The target is a cold-shock protein from an unclassified Hyphomicrobium.

Target sequence: MGDLDLFEPGTQIFTGTVRSWSGSFGELVTDSGLAVIFVLQGQPQPQIGERITISARRFRPVYQAGTVTKA

Starting nanobody binder, numbered sequentially along the chain: EVQLLESGGGLVQAGDSLRLSCAASGRTFILYAMGWFRQAPGKEREFVAAISFLGSVTYYADSVKGRFTISRDNAKNTVYLQMNSLKPEDTAIYYCAASTEYNKDSNPREEAYDYWGQGTQVTVSS

The predicted pose of the binder on its target:
């Protein structure tokens, strides 16, 4: 998959609430107040208000979700 | 690279309202969290407000909470600052700023923002 910076080794895990969608871009807000802008990689689109966990790789500033699970 | 241009400043009286705009160009606007800062003469630039990429989260300095509202219109590549109940101490140059990150712990810090406008003057007379 693409990597806008240098390839980041490993993945990052975010858990939070889906707050908004704009086209293919989602906004997830974690309990600590981090806003994560992300795209899916073929997964079904979670609904706004749903609490999810994503495993994602960064290609700044966007995260590409590798997995999406309900939290 | 994104270019930011503030507008809407001016001279108003205490108690008035004023709306600032910041037009963004150059790169895709939704890739940026946005902030407003202000600098009064002889003082350090201070944080005013921030808004996340899609606008679902906002954060305000205590001194403006309840009076100022940050918003964004991503279709128009524009961020706004609605300023109500203006006071003389709100007199400052107001700067729009853009960041590739949104984190409430870092958003009040100038270092979180990569791109800055040239500023627009707001003067509130007694």
């Amino acid at each position: 998959m693409g990597d806008l910076d240098l390839f980041e080794p490993g993945t990052q895990i975010f858990t939070g609430t889906v707050r908004s969608w704009s086209g293919s871009f989602g906004e997830l807000v974690t309990d600590s107040g981090l806003a994560v802008i992300f795209v899916l990689q073929g997964q079904p689109q979670p609904q706004i208000g749903e609490r999810i966990t994503i495993s994602a790789r960064r290609f700044r500033p966007v995260y590409q979700a590798g997995t999406v699970t309900k939290a | 690279e994104v270019q930011l241009l503030e507008s809407g400043g001016g001279l108003v009286q205490a108690g008035d309202s004023l709306r600032l705009s910041c037009a963004a160009s150059g790169r895709t606007f939704i890739l940026y969290a946005m902030g407003w800062f202000r600098q009064a003469p002889g003082k350090e630039r201070e944080f005013v407000a921030a808004i996340s990429f899609l606008g679902s989260v906002t954060y305000y300095a205590d001194s403006v909470k309840g009076r100022f509202t940050i918003s964004r219109d991503n279709a128009k590549n524009t961020v706004y600052l609605q300023m109500n109940s203006l006071k003389p101490e709100d007199t400052a140059i107001y700067y729009c700023a853009a960041s590739t990150e949104y984190n409430k712990d870092s958003n009040p810090r100038e270092e979180a923002y990569d791109y800055w406008g040239q500023g627009t003057q707001v003067t509130v007379s007694s």

Nothing here is measured experimentally; all structures and binding effects are computational predictions.

Q: In the binder's CDR2, Ser52, Phe53 and Ser56 hydrogen-bond to target Glu27. Phe53 also rests on target Ala35 and Ile37, and Ser56 on target Arg19. What happens to affinity with asparagine in place of Ser52, leucine in place of Phe53 and lysine in place of Ser56?

A: Predicted affinity falls sharply, and the starting design remains the baseline. No reliable binding pose emerges. The bonds around target Glu27 may be disrupted, but no single mutation can be blamed.

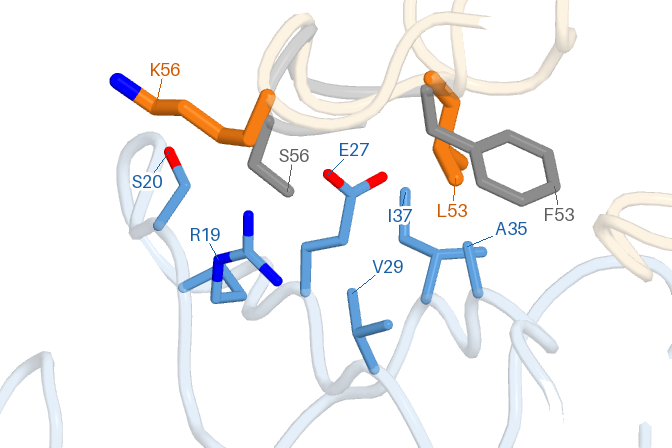
Leucine at 53 and lysine at 56 are overlaid near target Arg19, Glu27 and Ile37, with old side chains gray, new ones orange and target residues blue. These views use one predicted model apiece and draw its polar contacts as dashes; the description keeps to bonds found in a majority of the models.

Q: Binder Leu54 lies against target Ser20, Trp21, Ser22, Gly26 and Glu27, and Thr100 in CDR3 against target Pro61. How does a variant with tryptophan in place of Phe53, glutamine in place of Leu54 and isoleucine in place of Thr100 compare with the baseline?

A: It is predicted to fall far short, with no dependable pose. Added bulk at 53 or polarity at 54 could spoil a close fit.

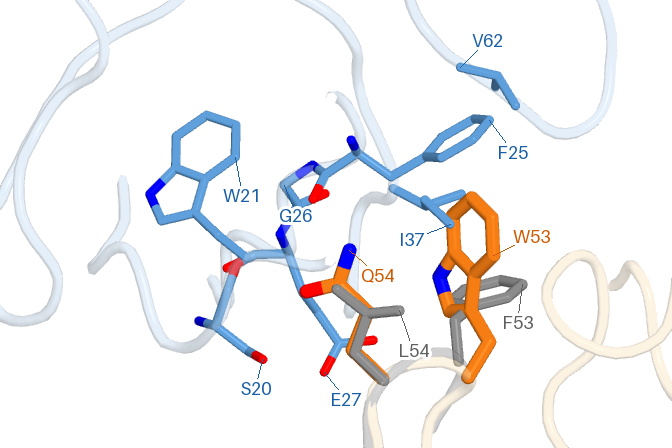
Tryptophan at 53 and glutamine at 54 are overlaid near target Trp21, Glu27 and Ile37.

Q: Binder Tyr102 rests on target Ala35 and pairs with it backbone to backbone, while Lys104 touches target Gly33. Does glutamate in place of Tyr102, with arginine in place of Lys104, impair binding?

A: Yes, predicted binding is severely impaired, and the binder cannot be placed with confidence. Trading a ring for a charge beside nonpolar target Ala35 is one possible cause.

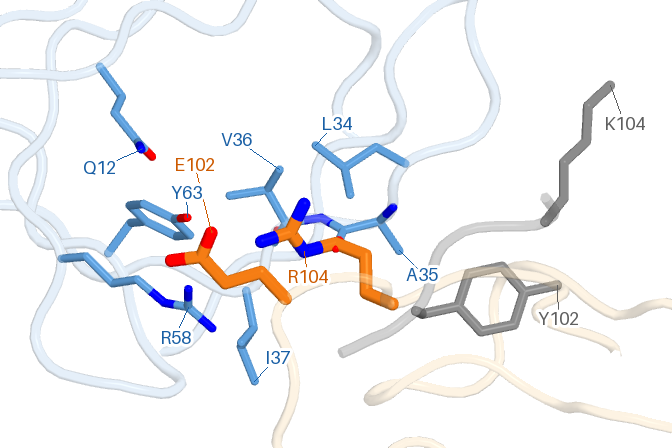
Glutamate at 102 and arginine at 104 are overlaid near target Leu34, Ala35 and Arg58.

Q: Both binder serines, Ser52 and Ser56, bond to target Glu27. Does arginine in place of Ser52, with alanine in place of Ser56, help or hurt?

A: It hurts badly in the prediction, leaving no trustworthy pose. Arginine complements glutamate's charge but may be too long here, and alanine has no hydroxyl to offer.

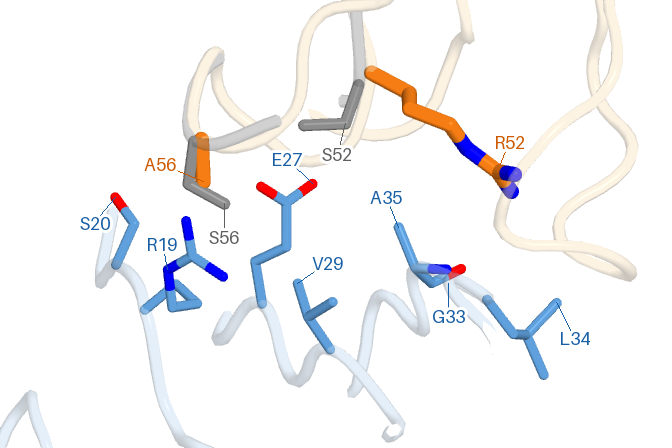
Arginine at 52 and alanine at 56 are overlaid near target Arg19, Glu27 and Val29.

Q: Leu31 in the binder's CDR1 touches target Pro61, and Lys104 touches target Gly33. Would valine in place of Leu31, with glutamine in place of Lys104, likely compromise the binder's hold?

A: Unlikely; the hold is predicted to tighten, and this becomes the baseline. Both new residues keep the same partners, and binder Arg27 now meets target Leu4. These contacts do not reveal which mutation matters.

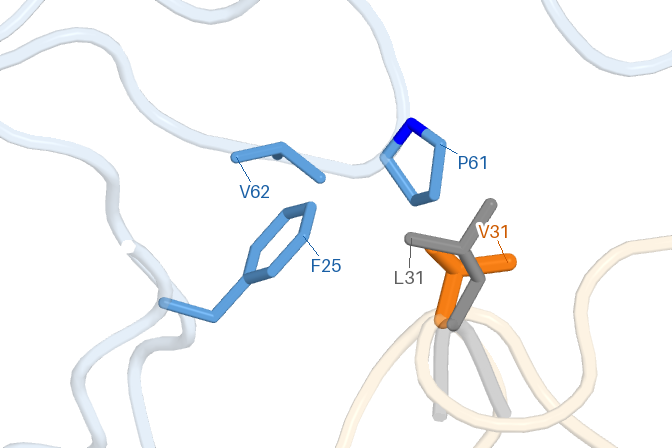
Valine replaces Leu31 near target Phe25, Pro61 and Val62.

Q: Binder Val57 sits on target Val29, and Tyr59 has no lasting contact. Thr100 touches target Pro61 and makes a backbone hydrogen bond to target Arg58. Would you expect leucine in place of Val57, leucine in place of Tyr59 and serine in place of Thr100 to help engagement?

A: Yes, they are predicted to help, and all three carry forward. Leu57 stays on target Val29, and Leu59 makes no steady contact. Ser100 keeps threonine's contacts and also hydrogen-bonds to and lies against target Arg60. Binder Ile30 shifts from target Phe25 to Pro61, while Val31 and Gln104 lose their contacts. The smaller serine may make room for the arginine, though this step does not isolate it.

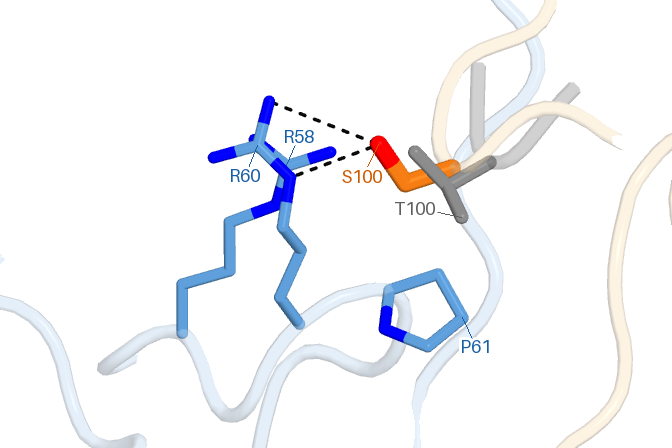
Serine replaces Thr100 near target Arg58, Arg60 and Pro61.

Q: Binder Tyr102 pairs with target Ala35, Asn103 grazes target Gly33 and Leu34, and Pro108 has no steady partner. What happens to affinity with phenylalanine in place of Tyr102, aspartate in place of Asn103 and aspartate in place of Pro108?

A: Predicted affinity rises, giving a new baseline. Phe102 retains tyrosine's contacts, Asp103 settles against target Leu34, and Asp108 has no lasting contact. Binder Leu57 and Gln104 now touch target Gly33, with Gln104 adding a backbone-to-backbone hydrogen bond. Together, the mutations may seat CDR3 better along this target strand.

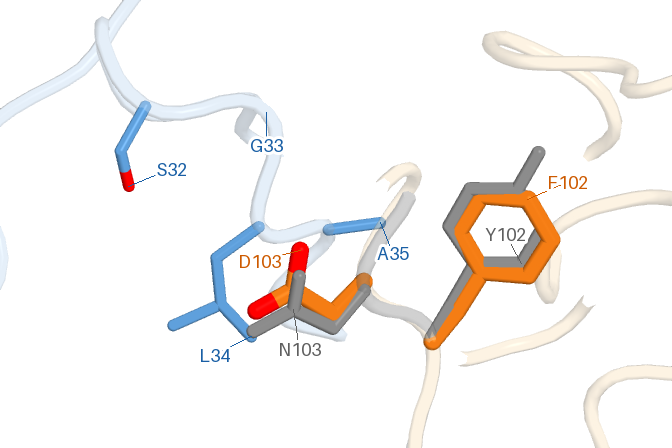
Phenylalanine at 102 and aspartate at 103 appear with target Gly33, Leu34 and Ala35.

Q: Binder Leu57 covers target Val29 and Gly33, Ser100 engages target Arg58, Arg60 and Pro61, and Asp105 brushes target Ser32. How does a variant with aspartate in place of Leu57, glycine in place of Ser100 and glutamate in place of Asp105 compare with the baseline?

A: It is predicted to fall well short, without a credible pose. A charge against target Val29 or the loss of serine's hydroxyl could contribute.

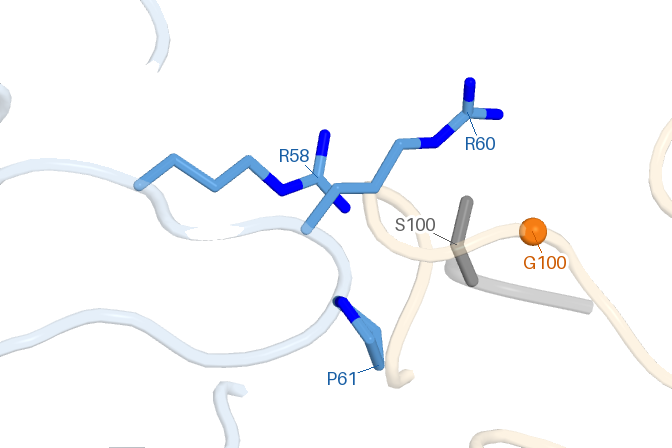
Glycine at 100 is overlaid near target Arg58, Arg60 and Pro61.

Q: Binder Val31 now touches target Ile37, and Asp103 target Leu34. Phe53 bonds to target Glu27 through its backbone and spans target Ala35, Ile37 and Pro61. Do glutamate in place of Val31, isoleucine in place of Phe53 and tyrosine in place of Asp103 impair binding?

A: Yes, severely by prediction, and the pose becomes uncertain. The nonpolar patch around target Ile37 may suit neither a new charge nor the loss of a ring.

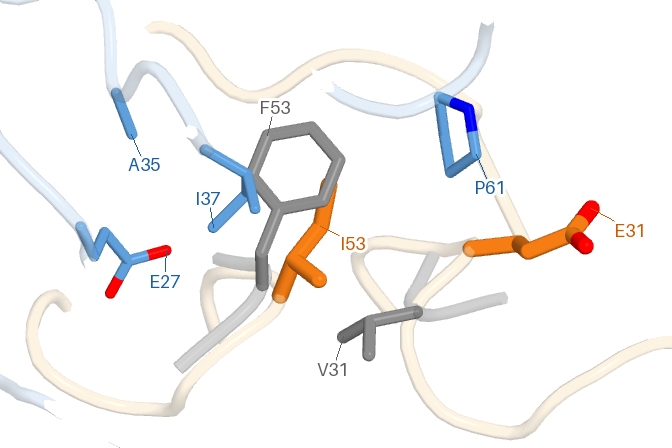
Glutamate at 31 and isoleucine at 53 appear with target Ala35, Ile37 and Pro61.

Q: Binder Glu101 forms a salt bridge with target Arg58. Does arginine in place of Glu101 help or hurt?

A: It hurts predicted binding, and the baseline stands. Arg101 finds no steady partner, Ser100 loses its backbone bond to target Arg58, and the CDR1 contacts rearrange. Repulsion between like charges probably replaces the attraction.

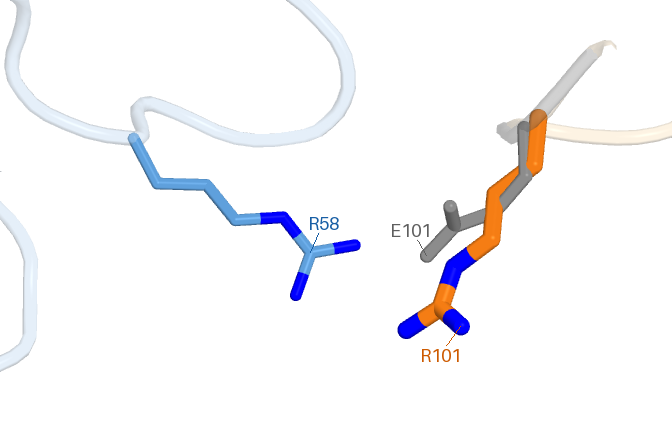
Arginine replaces Glu101 near target Arg58.

Q: Binder Val31 leans on target Ile37. Would aspartate in place of Val31 likely compromise the hold?

A: Yes, the predicted hold weakens, so valine stays. Asp31 touches target Pro61 instead. Binder Ile30 moves from that proline to target Phe25 and Ile37, and Ser56 gains a bond to target Ser20, but Leu57 loses target Gly33 and Ser100 no longer lies against target Arg60. A carboxylate seems poorly suited to this greasy surface.

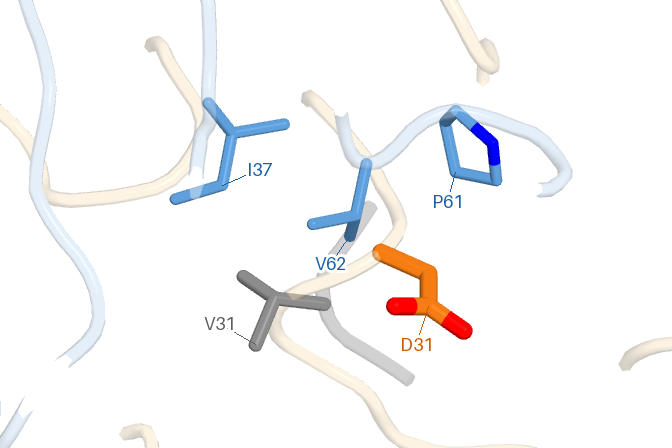
Aspartate replaces Val31 near target Ile37, Pro61 and Val62.

Q: Binder Ser52 bonds to target Glu27, and Leu57 covers target Val29 and Gly33. Would you expect lysine in place of Ser52, with isoleucine in place of Leu57, to help engagement?

A: No, they are predicted to hinder it greatly, and no convincing pose remains. Isoleucine is a mild change, so crowding by lysine is the likelier, though unproven, cause.

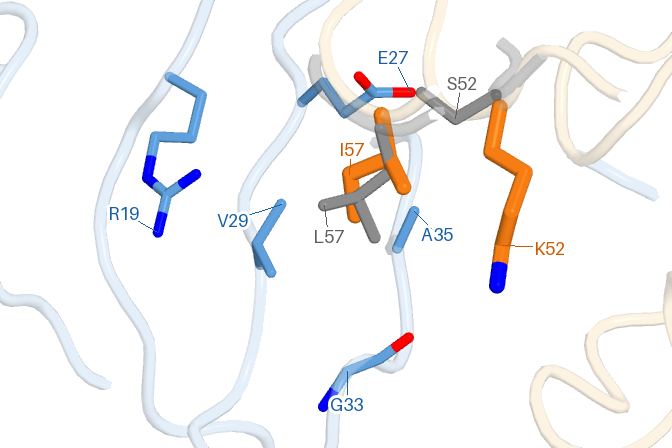
Lysine at 52 and isoleucine at 57 are overlaid near target Glu27, Val29 and Gly33.

Q: Binder Leu54 nestles among target Ser20 to Ser22 and Phe25 to Glu27, while Ser56 bonds to target Glu27 beside Arg19. What happens to affinity with tyrosine in place of Leu54 and arginine in place of Ser56?

A: Predicted affinity drops steeply, with no reliable pose. Tyrosine may overfill leucine's niche, and arginine may be repelled by target Arg19.

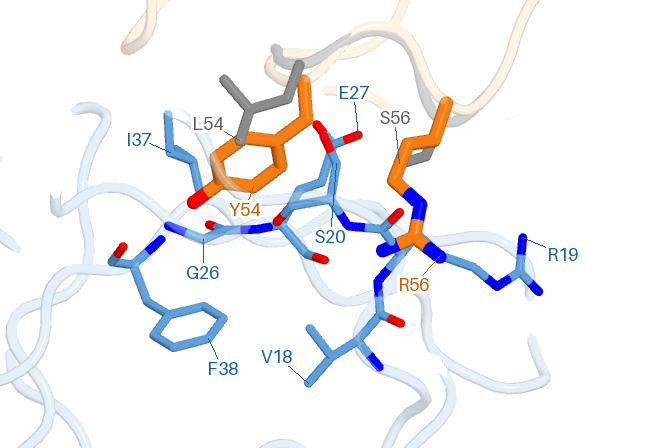
Tyrosine at 54 and arginine at 56 are overlaid near target Arg19, Ser20 and Glu27.

Q: Binder Ser52 bonds to target Glu27, Ser100 to target Arg58 and Arg60, and Glu101 to target Arg58. How does a variant with tyrosine in place of Ser52, glutamine in place of Ser100 and lysine in place of Glu101 compare with the baseline?

A: It ranks far below in predicted affinity, and its placement is uncertain. Lysine repeats the unfavorable charge reversal at 101, and enlarging either serine may add crowding.

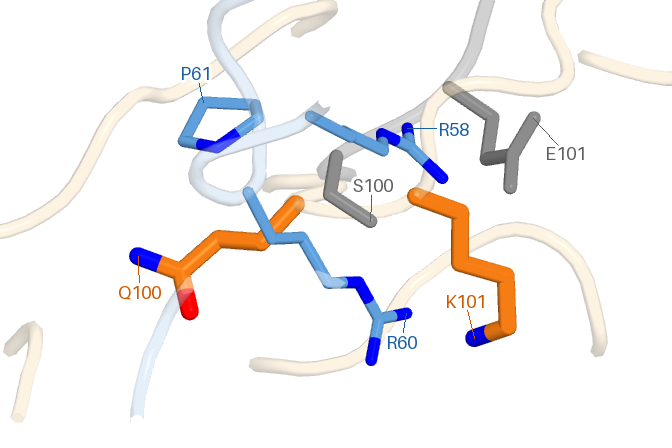
Glutamine at 100 and lysine at 101 are overlaid near target Arg58, Arg60 and Pro61.

Q: Binder Phe102 rests on target Ala35 and pairs with its backbone. Does proline in place of Phe102 impair binding?

A: Yes, this mutation alone causes a large predicted loss and leaves no dependable pose. Proline lacks both an aromatic ring and a backbone NH, so it probably disrupts the packing and the pairing.

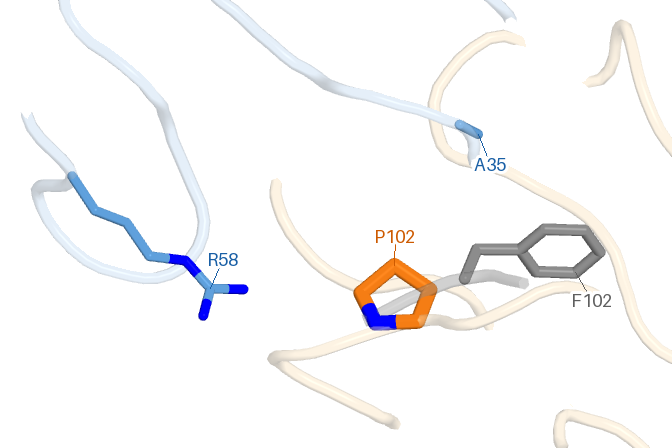
Proline at 102 is overlaid near target Ala35 and Arg58.

Q: Tyr32 in the binder's CDR1 has no steady contact with the target. Does aspartate in place of Tyr32 help or hurt?

A: It hurts predicted binding greatly, and no trustworthy pose is found. Direct contacts do not explain this. The ring may support the binder's loops, or a charge may be unwelcome near the target's nonpolar patch.

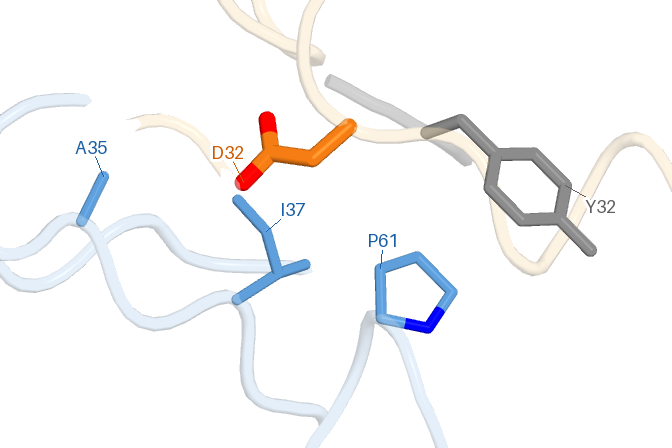
Aspartate replaces Tyr32 near target Ala35, Ile37 and Pro61.

Q: Binder Glu101 still holds its salt bridge to target Arg58. Would aspartate in place of Glu101 likely compromise the hold?

A: Unlikely; the predicted hold tightens, and the mutation is kept. Asp101 forms salt bridges with both target Arg58 and Arg60, although the latter gives up its hydrogen bond to binder Ser100 and its salt bridge to binder Asp114. The shorter side chain probably positions its charge better between the arginines.

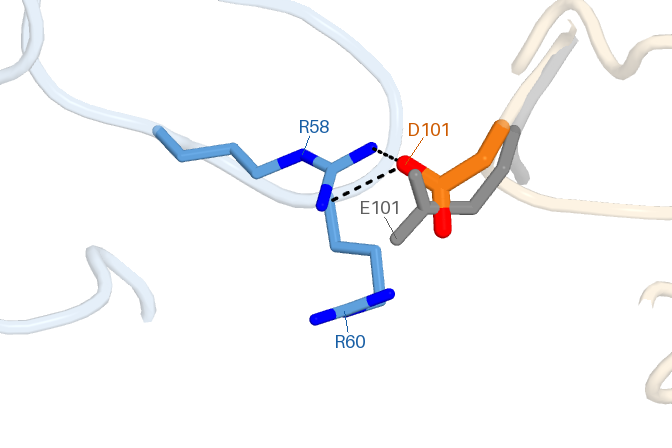
Aspartate replaces Glu101 near target Arg58 and Arg60.

That step gives the best design overall, predicted to bind far better than the start and in a confident pose. It carries Val31, Leu57, Leu59, Ser100, Asp101, Phe102, Asp103, Gln104 and Asp108.

Final sequence: EVQLLESGGGLVQAGDSLRLSCAASGRTFIVYAMGWFRQAPGKEREFVAAISFLGSLTLYADSVKGRFTISRDNAKNTVYLQMNSLKPEDTAIYYCAASSDFDQDSNDREEAYDYWGQGTQVTVSS

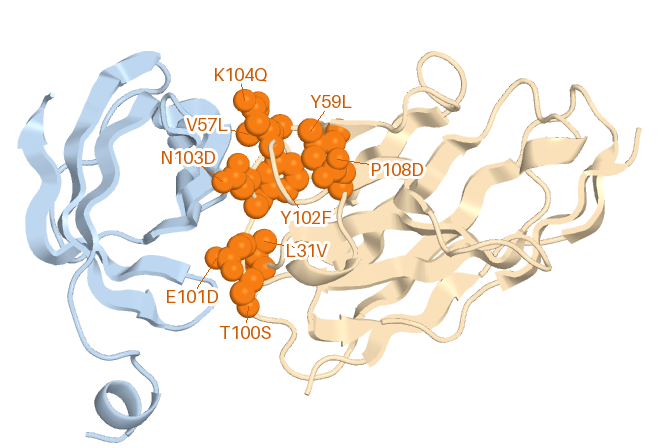
The final complex shows the target in pale blue, the binder in pale orange and side chains that differ from the start as orange spheres.

The predictions favor a binder whose CDR2 surrounds target Glu27, with small hydroxyl side chains at 52 and 56, phenylalanine at 53 and leucine at 54. Every variant altering these positions fares much worse, though always with several mutations at once. The target's nonpolar surface appears to suit an aliphatic residue at binder 57, over target Val29, and Ile30, Val31 and Tyr32 around target Ile37 and Pro61, with Tyr32 touching that proline in the final model.

In CDR3, the predictions favor serine at 100 and a short acidic side chain at 101, facing target Arg58 and Arg60. They also favor an aromatic residue at 102, with backbone pairing from 102 and 104 to target Ala35 and Gly33. They argue against aspartate at binder 31 or 32, positive charge at 101, proline at 102 and, less certainly, larger side chains at 52 and 56.